The target is the RNA polymerase sigma factor FliA from Morganella morganii.

Target sequence: MTEEHQQENPLQQLLEGNLRQRVMDAIEALPEREKLVLTLYYQEELNLKEIGAVLEVGESRVSQLHSQAIKRLRTKLGKL

Starting minibinder: MEEEPLEGKSAEELLEEIIREGAFKYYGEKRKNHPSKESFLEKVRKVVQEAPDGDDDETLKERVLEALS

A model of the two together, with the target as the first chain:
């Protein structure tokens, strides 16, 4: 069995790799508190109230930080 | 093979997955050093409290990573 040509779409792999790297770069460029909100929300699975307690801000401020972070990512990535 | 459709549902799922992957790059390895979620969150909170104006990104990142060591 020779290792066949993985007819995996090479163009698709390049586009996905480029996109993921661009998204990761965009996350790294976020203001630090926005990165914290995203990390706490998606990785630690805290709700907005719990995040507010960690960051010592109100829940509405957390919601604003979350929305701002998502908006920045969409803007940098060309309106995904 | 999924054709890269970054439509609404796919785009949101892709962003979520990448955000989790990026967080692992930022906090993930250090998170494993704190088996208690409360211990981890307490350290994050303390760093945030000691940086009231938000240091530049590099400085805050280093403080968080060091506090989680």

All structures and changes in binding described here are computed predictions, not measurements.

## Position 53

The binder's Asp53 sits in a loop, with no lasting target contact. Is mutating aspartate 53 to glutamate likely to reinforce the interaction?

Yes, it is predicted to, and this mutant becomes the incumbent, the design that further mutations build on. Glu53 lies against target Arg33 and forms a salt bridge with target Arg61, probably because its extra methylene gives the charge more reach.

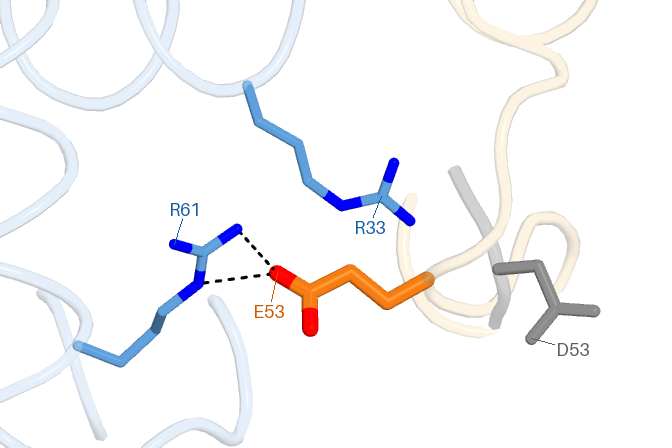
Aspartate 53 to glutamate near target Arg33 and Arg61, with the old side chain gray, the new one orange and target residues blue. The close-ups each come from a single predicted structure, whose polar contacts are dashed; the discussion ignores those that don't recur across predictions.

## Positions 18 and 31

Binder Ile18, in helix 1, touches target Leu19, Arg20 and Val23, while Arg31, in helix 2, pairs with target Glu44. Would isoleucine 18 to valine with arginine 31 to methionine help or hurt?

They are predicted to hurt badly, leaving no reliable bound structure. Valine offers less hydrophobic surface and methionine cannot form a salt bridge, so either could be responsible.

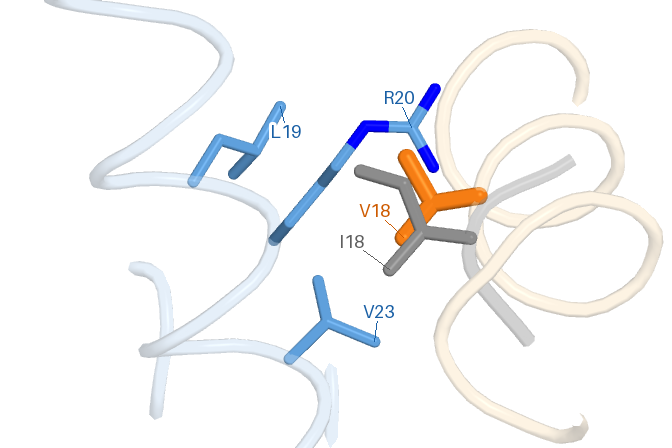
Isoleucine 18 to valine, with target Leu19, Arg20 and Val23.

## Positions 24, 40 and 53

Binder Phe24, in a loop, meets target Gln43; Phe40, in helix 3, meets target Glu44; and Glu53 reaches target Arg33 and Arg61. Does a mutant with phenylalanine 24 to tyrosine, phenylalanine 40 to glycine and glutamate 53 to lysine retain less predicted affinity than the incumbent?

Yes, far less is predicted, and its placement is uncertain. Glycine may loosen the helix and lysine may repel the arginines, but no mutation is tested alone.

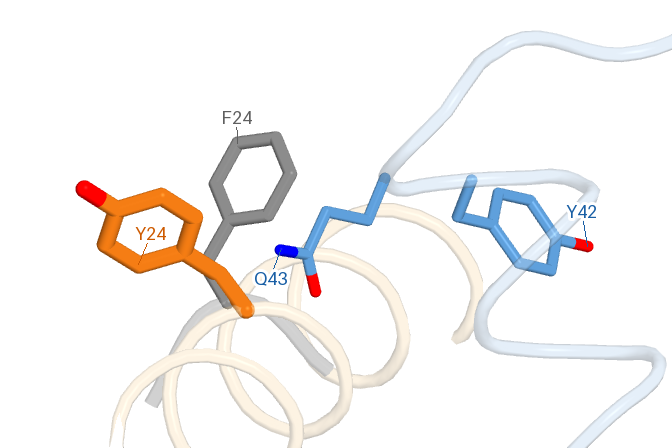
Phenylalanine 24 to tyrosine, with target Tyr42 and Gln43.

## Positions 24, 53 and 61

Binder Phe24 and Glu53 have those same partners, and Lys61, in helix 4, rests on target Glu32. Is weaker binding expected from phenylalanine 24 to isoleucine, glutamate 53 to glutamine and lysine 61 to asparagine?

Yes, weaker binding is predicted. Ile24 still meets target Gln43 and Asn61 hydrogen-bonds to target Glu32, but binder Tyr27 loses its own bond to that glutamate. Neutral Gln53 lets go of both arginines, suggesting that charge matters there.

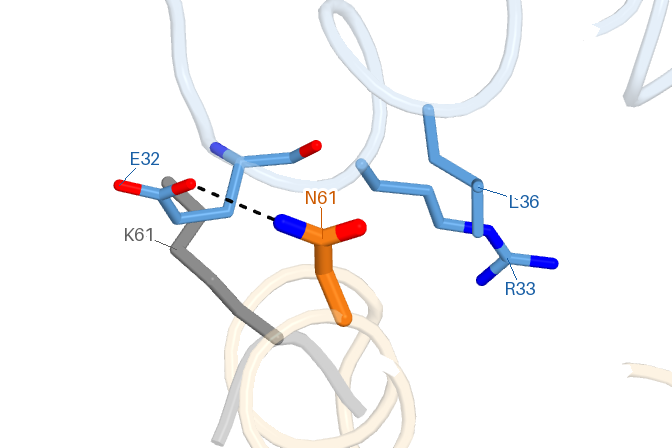
Lysine 61 to asparagine, with target Glu32, Arg33 and Leu36.

## Positions 1, 40 and 60

Binder Met1 has no stable partner, Phe40 touches target Glu44, and Leu60, in helix 4, touches target Glu32 and Arg33. Are methionine 1 to histidine, phenylalanine 40 to tyrosine and leucine 60 to phenylalanine likely to reinforce the interaction?

Yes, reinforcement is predicted, and all three are kept. His1 stays free and Tyr40 keeps the same partner, while Phe60 also reaches target Leu36. The larger ring plausibly contributes by covering more hydrophobic surface.

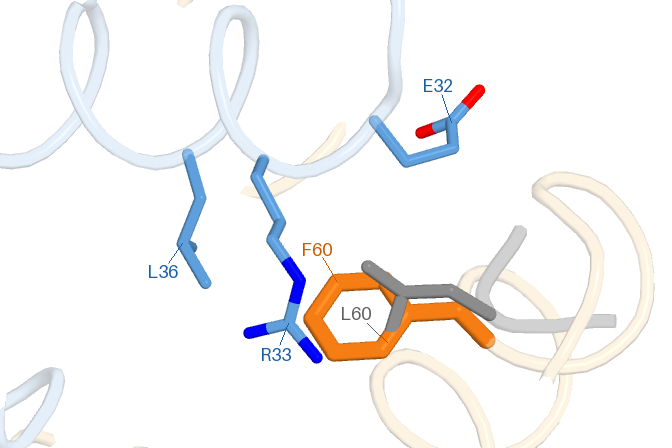
Leucine 60 to phenylalanine, with target Glu32, Arg33 and Leu36.

## Positions 15, 24 and 37

Binder Leu15, in helix 1, nestles among target Ile70, Leu73, Arg74 and Leu77. Phe24 meets target Gln43, and Lys37, in helix 3, hydrogen-bonds to target Glu44's backbone. Would leucine 15 to serine, phenylalanine 24 to alanine and lysine 37 to arginine help or hurt?

They are expected to hurt greatly, and no dependable complex emerges. Removing two large hydrophobic side chains is a likely cause.

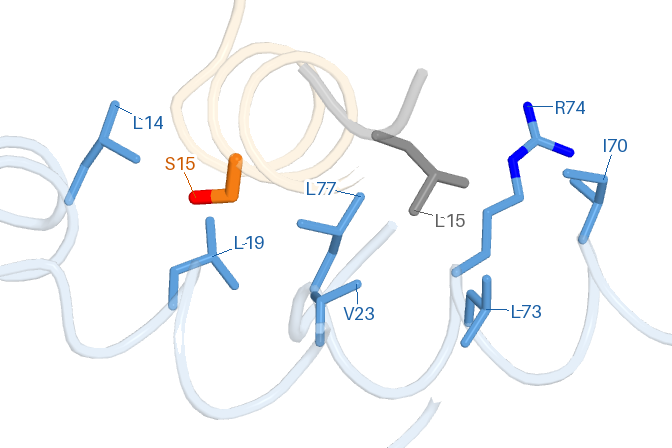
Leucine 15 to serine, overlaid on the earlier complex near target Ile70, Leu73, Arg74 and Leu77.

## Positions 3, 11 and 12

The binder's loop residue Glu3 has no regular contact. In helix 1, Ala11 grazes target Leu77 and Glu12 pairs with target Arg74. Does a mutant with glutamate 3 to phenylalanine, alanine 11 to arginine and glutamate 12 to aspartate retain less computed affinity?

No, it is predicted to hold more, and becomes the incumbent. Phe3 stays free and Asp12 preserves the salt bridge. The long Arg11 hydrogen-bonds to target Leu77's backbone, which may account for some of the gain.

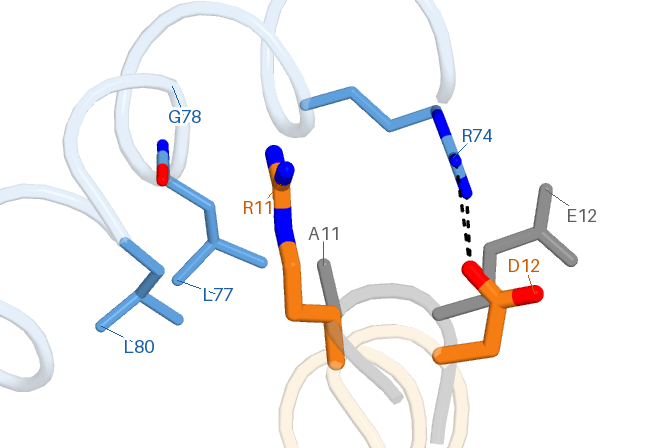
Alanine 11 to arginine and glutamate 12 to aspartate, with target Arg74 and Leu77.

## Positions 14, 17 and 57

In binder helix 1, Leu14 brushes target Arg20 and Leu77, and Glu17 pairs with that arginine. Asp57, in helix 4, touches target Pro31 and hydrogen-bonds to target Glu32's backbone despite their like charges. Is weaker binding expected from leucine 14 to lysine, glutamate 17 to tyrosine and aspartate 57 to leucine?

Yes, much weaker binding is predicted, with no trustworthy placement. Losing a salt bridge and a hydrogen bond may outweigh any relief from repulsion.

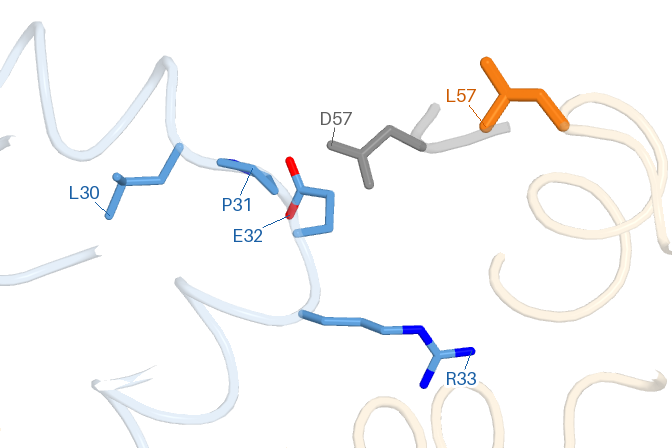
Aspartate 57 to leucine, overlaid on the earlier complex near target Pro31 and Glu32.

## Positions 26 and 49

Binder Tyr26, in helix 2, hydrogen-bonds to target Glu28, and Gln49, in helix 3, just reaches target Glu56. Are tyrosine 26 to serine and glutamine 49 to arginine likely to reinforce the interaction?

Yes, the prediction improves, and both carry forward. Ser26 only skims the target, but Arg49 forms a salt bridge with target Glu56, and binder Phe24 gains target Ile27 and Leu38. Either the charge pairing or the repacking could explain it.

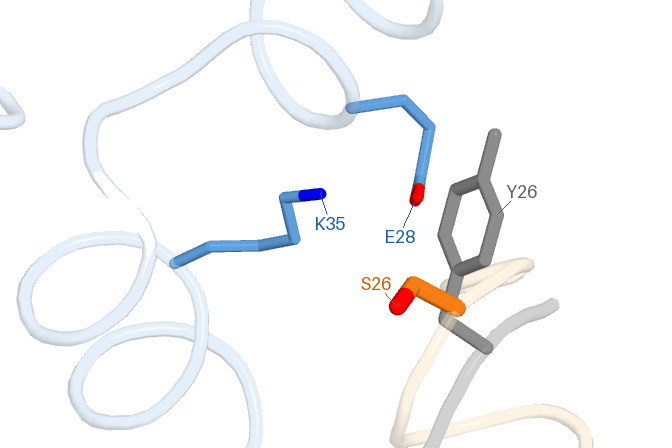
Tyrosine 26 to serine, with target Glu28 and Lys35.

## Position 23

The binder's loop residue Ala23 lightly touches target Met24 and Glu28. Would alanine 23 to leucine help or hurt?

It is predicted to hurt. Leu23 lies against target Leu38, Thr39 and Tyr42, while binder Phe24 loses target Ile27 and Leu38. The extra bulk may suit this loop poorly, although the contacts alone do not establish why.

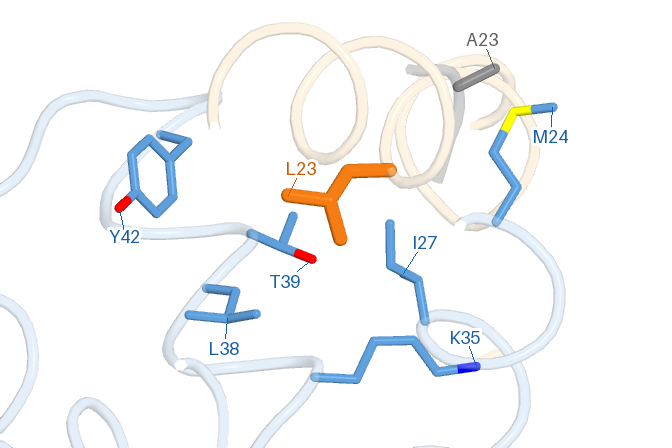
Alanine 23 to leucine, with target Leu38, Thr39 and Tyr42.

## Positions 27 and 62

Binder Tyr27, in helix 2, hydrogen-bonds to target Glu32 and touches target Lys35 and Leu36. Glu62, in helix 4, has no lasting partner. Does a mutant with tyrosine 27 to leucine and glutamate 62 to arginine retain less computed affinity?

No, predicted affinity is about the same, and the incumbent stays. Leu27 touches target Lys35, Leu36 and Thr39, perhaps offsetting the missing hydrogen bond. Binder Phe24 again loses target Ile27 and Leu38, so that loss need not be costly.

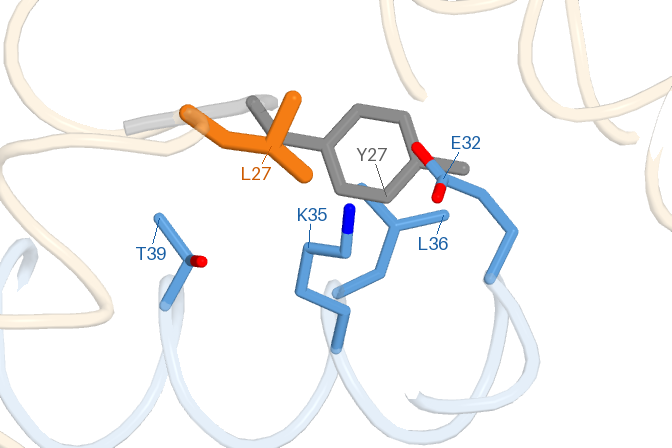
Tyrosine 27 to leucine, with target Glu32, Lys35, Leu36 and Thr39.

## Positions 12, 15 and 23

Binder Asp12 pairs with target Arg74, Leu15 touches target Val23, Leu73 and Arg74, and Ala23 grazes target Met24 and Glu28. Is weaker binding expected from aspartate 12 to glutamate, leucine 15 to valine and alanine 23 to leucine?

Yes, weaker binding is predicted. The binder shifts, Glu12 makes no salt bridge, Val15 moves to target Leu19, and Leu23 sits as before. Since Leu23 is unfavorable alone, the others' share is unclear.

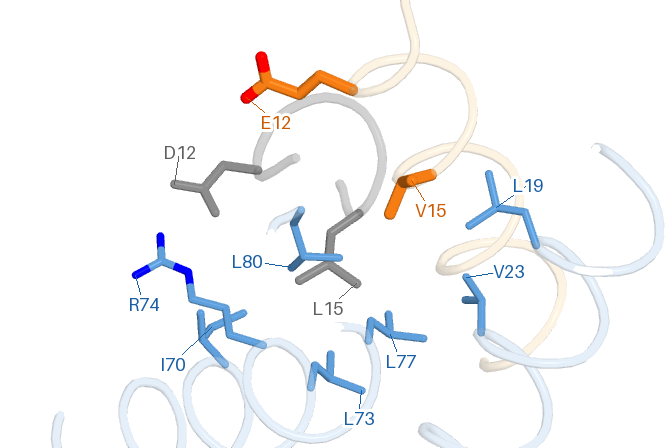
Leucine 15 to valine and aspartate 12 to glutamate, with target Leu19, Val23, Leu73 and Arg74.

## Positions 12, 22 and 23

Binder Asp12 pairs with target Arg74, while the loop's Gly22 and Ala23 brush target Met24. Are aspartate 12 to glutamate, glycine 22 to alanine and alanine 23 to leucine likely to reinforce the interaction?

No, they are predicted to undermine it. Both loop residues gain contacts, including target Ile27, but the salt bridge disappears and binder Leu15 loses its partners. A bulkier loop may unseat helix 1.

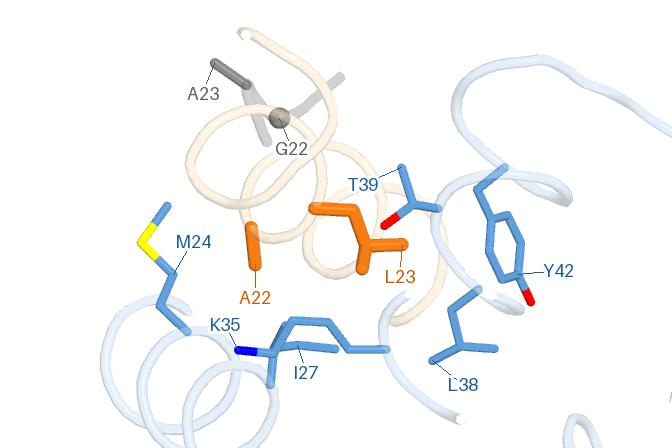
Alanine 23 to leucine and glycine 22 to alanine, with target Met24, Ile27 and Leu38.

## Positions 18 and 23

Binder Ile18 rests on target Leu19, Arg20 and Val23, and Ala23 skims target Met24 and Glu28. Would isoleucine 18 to leucine with alanine 23 to leucine help or hurt?

They are predicted to hurt severely. Leu18 misses target Leu19, and Leu23 meets target Leu38 and Thr39. The drop exceeds that for Leu23 alone, suggesting that isoleucine's branching fits better at position 18.

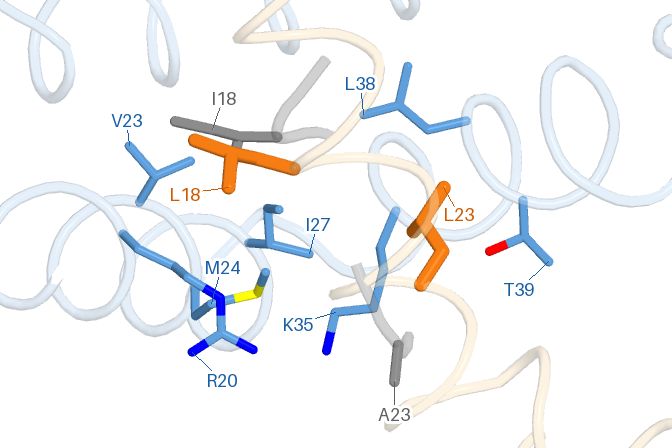
Isoleucine 18 to leucine and alanine 23 to leucine, with target Arg20, Val23, Leu38 and Thr39.

## Positions 22, 27 and 44

Binder Gly22 grazes target Met24, Tyr27 meets target Glu32, Lys35 and Leu36, and Val44, in helix 3, touches target Val54. Does a mutant with glycine 22 to alanine, tyrosine 27 to leucine and valine 44 to isoleucine retain less computed affinity?

Yes, much less is predicted, with no reliable complex. The first two mutations appear in milder outcomes above, so crowding by Ile44 is a suspect, as is the combination.

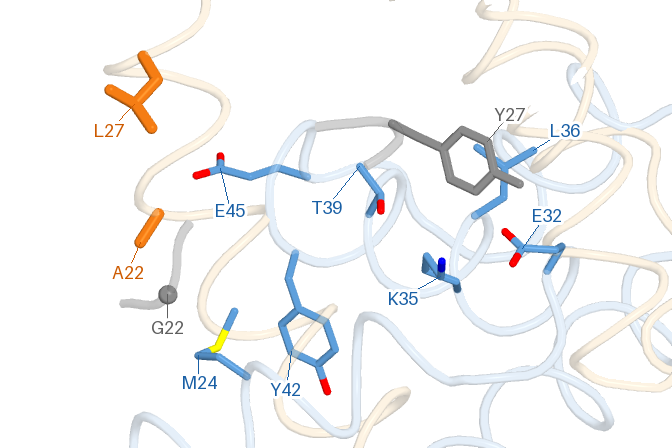
Tyrosine 27 to leucine and glycine 22 to alanine, overlaid on the earlier complex near target Met24, Glu32, Lys35 and Leu36.

## Positions 18, 21 and 41

In binder helix 1, Ile18 touches target Leu19, Arg20 and Val23, and Glu21 pairs with that arginine. Leu41, in helix 3, covers target Leu46 and Val54. Is weaker binding expected from isoleucine 18 to leucine, glutamate 21 to arginine and leucine 41 to alanine?

Yes, far weaker binding is predicted, and the binder cannot be placed with confidence. Charge reversal beside target Arg20 and reduced hydrophobic packing could both contribute.

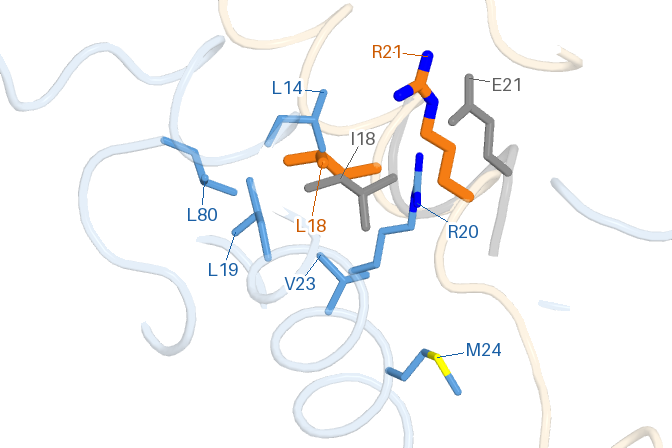
Isoleucine 18 to leucine and glutamate 21 to arginine, with target Leu19, Arg20 and Val23.

## Positions 12, 18 and 24

Binder Asp12 pairs with target Arg74, Ile18 covers the patch around target Val23, and Phe24 touches target Ile27, Leu38, Thr39, Tyr42 and Gln43. Are aspartate 12 to glutamate, isoleucine 18 to serine and phenylalanine 24 to tyrosine likely to reinforce the interaction?

No, they are predicted to undermine it sharply, leaving no convincing bound structure. Serine and tyrosine may bring hydroxyls into places better suited to nonpolar groups.

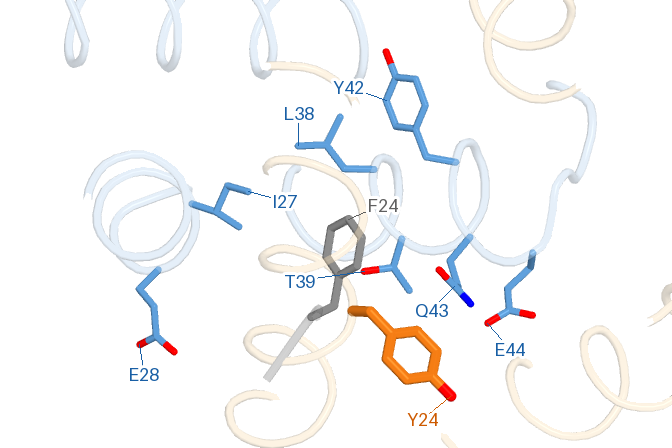
Phenylalanine 24 to tyrosine, with target Ile27, Leu38, Thr39, Tyr42 and Gln43.

## Positions 23 and 25

In the binder's loop, Ala23 brushes target Met24 and Glu28, and Lys25 hydrogen-bonds through its backbone to that glutamate. Would alanine 23 to leucine with lysine 25 to arginine help or hurt?

They are expected to hurt. Leu23 again meets target Leu38, Thr39 and Tyr42, while Arg25 trades target Glu28 for Met24. Leu23 by itself could explain the decline.

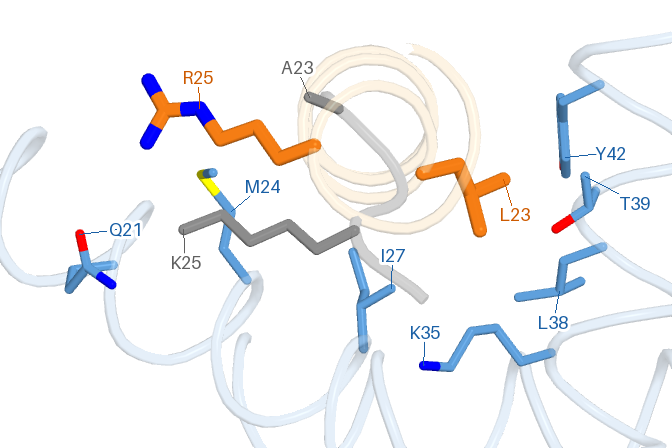
Alanine 23 to leucine and lysine 25 to arginine, with target Met24, Leu38, Thr39 and Tyr42.

## What the predictions favor

The best design is the incumbent formed by adding Ser26 and Arg49 to the earlier His1, Phe3, Arg11, Asp12, Tyr40, Glu53 and Phe60. It is predicted to bind far better than the start, though only Glu53's benefit is isolated.

Final sequence: HEFEPLEGKSRDELLEEIIREGAFKSYGEKRKNHPSKESYLEKVRKVVREAPEGDDDETFKERVLEALS

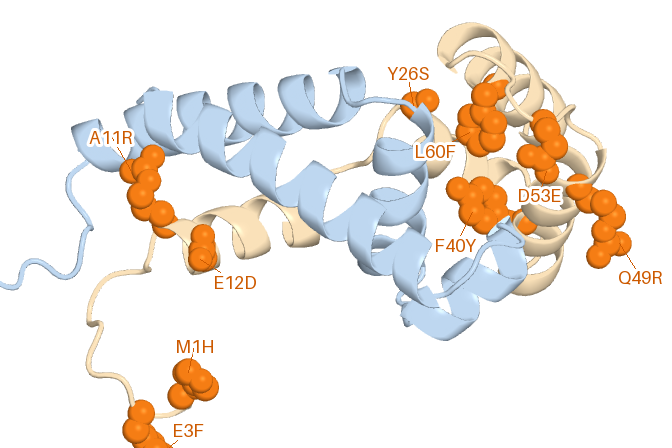
The final complex, with the target pale blue, the binder pale orange and side chains that differ from the start as orange spheres.

The predictions favor a closely fitted hydrophobic center: binder Leu15 and Ile18 around target Val23, Phe24 near target Tyr42 and Gln43, Leu41 and Val44 on target Val54, and Phe60 reaching target Leu36. Binder position 27 appears to accept tyrosine or leucine.

Around that center they favor complementary charges. Acidic binder residues at 12, 17, 21 and 53 face target arginines, binder Arg31 and Arg49 face target Glu44 and Glu56, and binder Arg11 reaches the target's backbone.

They disfavor leucine at binder position 23, despite its added contacts. Combined mutations also argue, less directly, against reshaping Ile18, shrinking the hydrophobic anchors or making them polar, and removing or reversing the paired charges.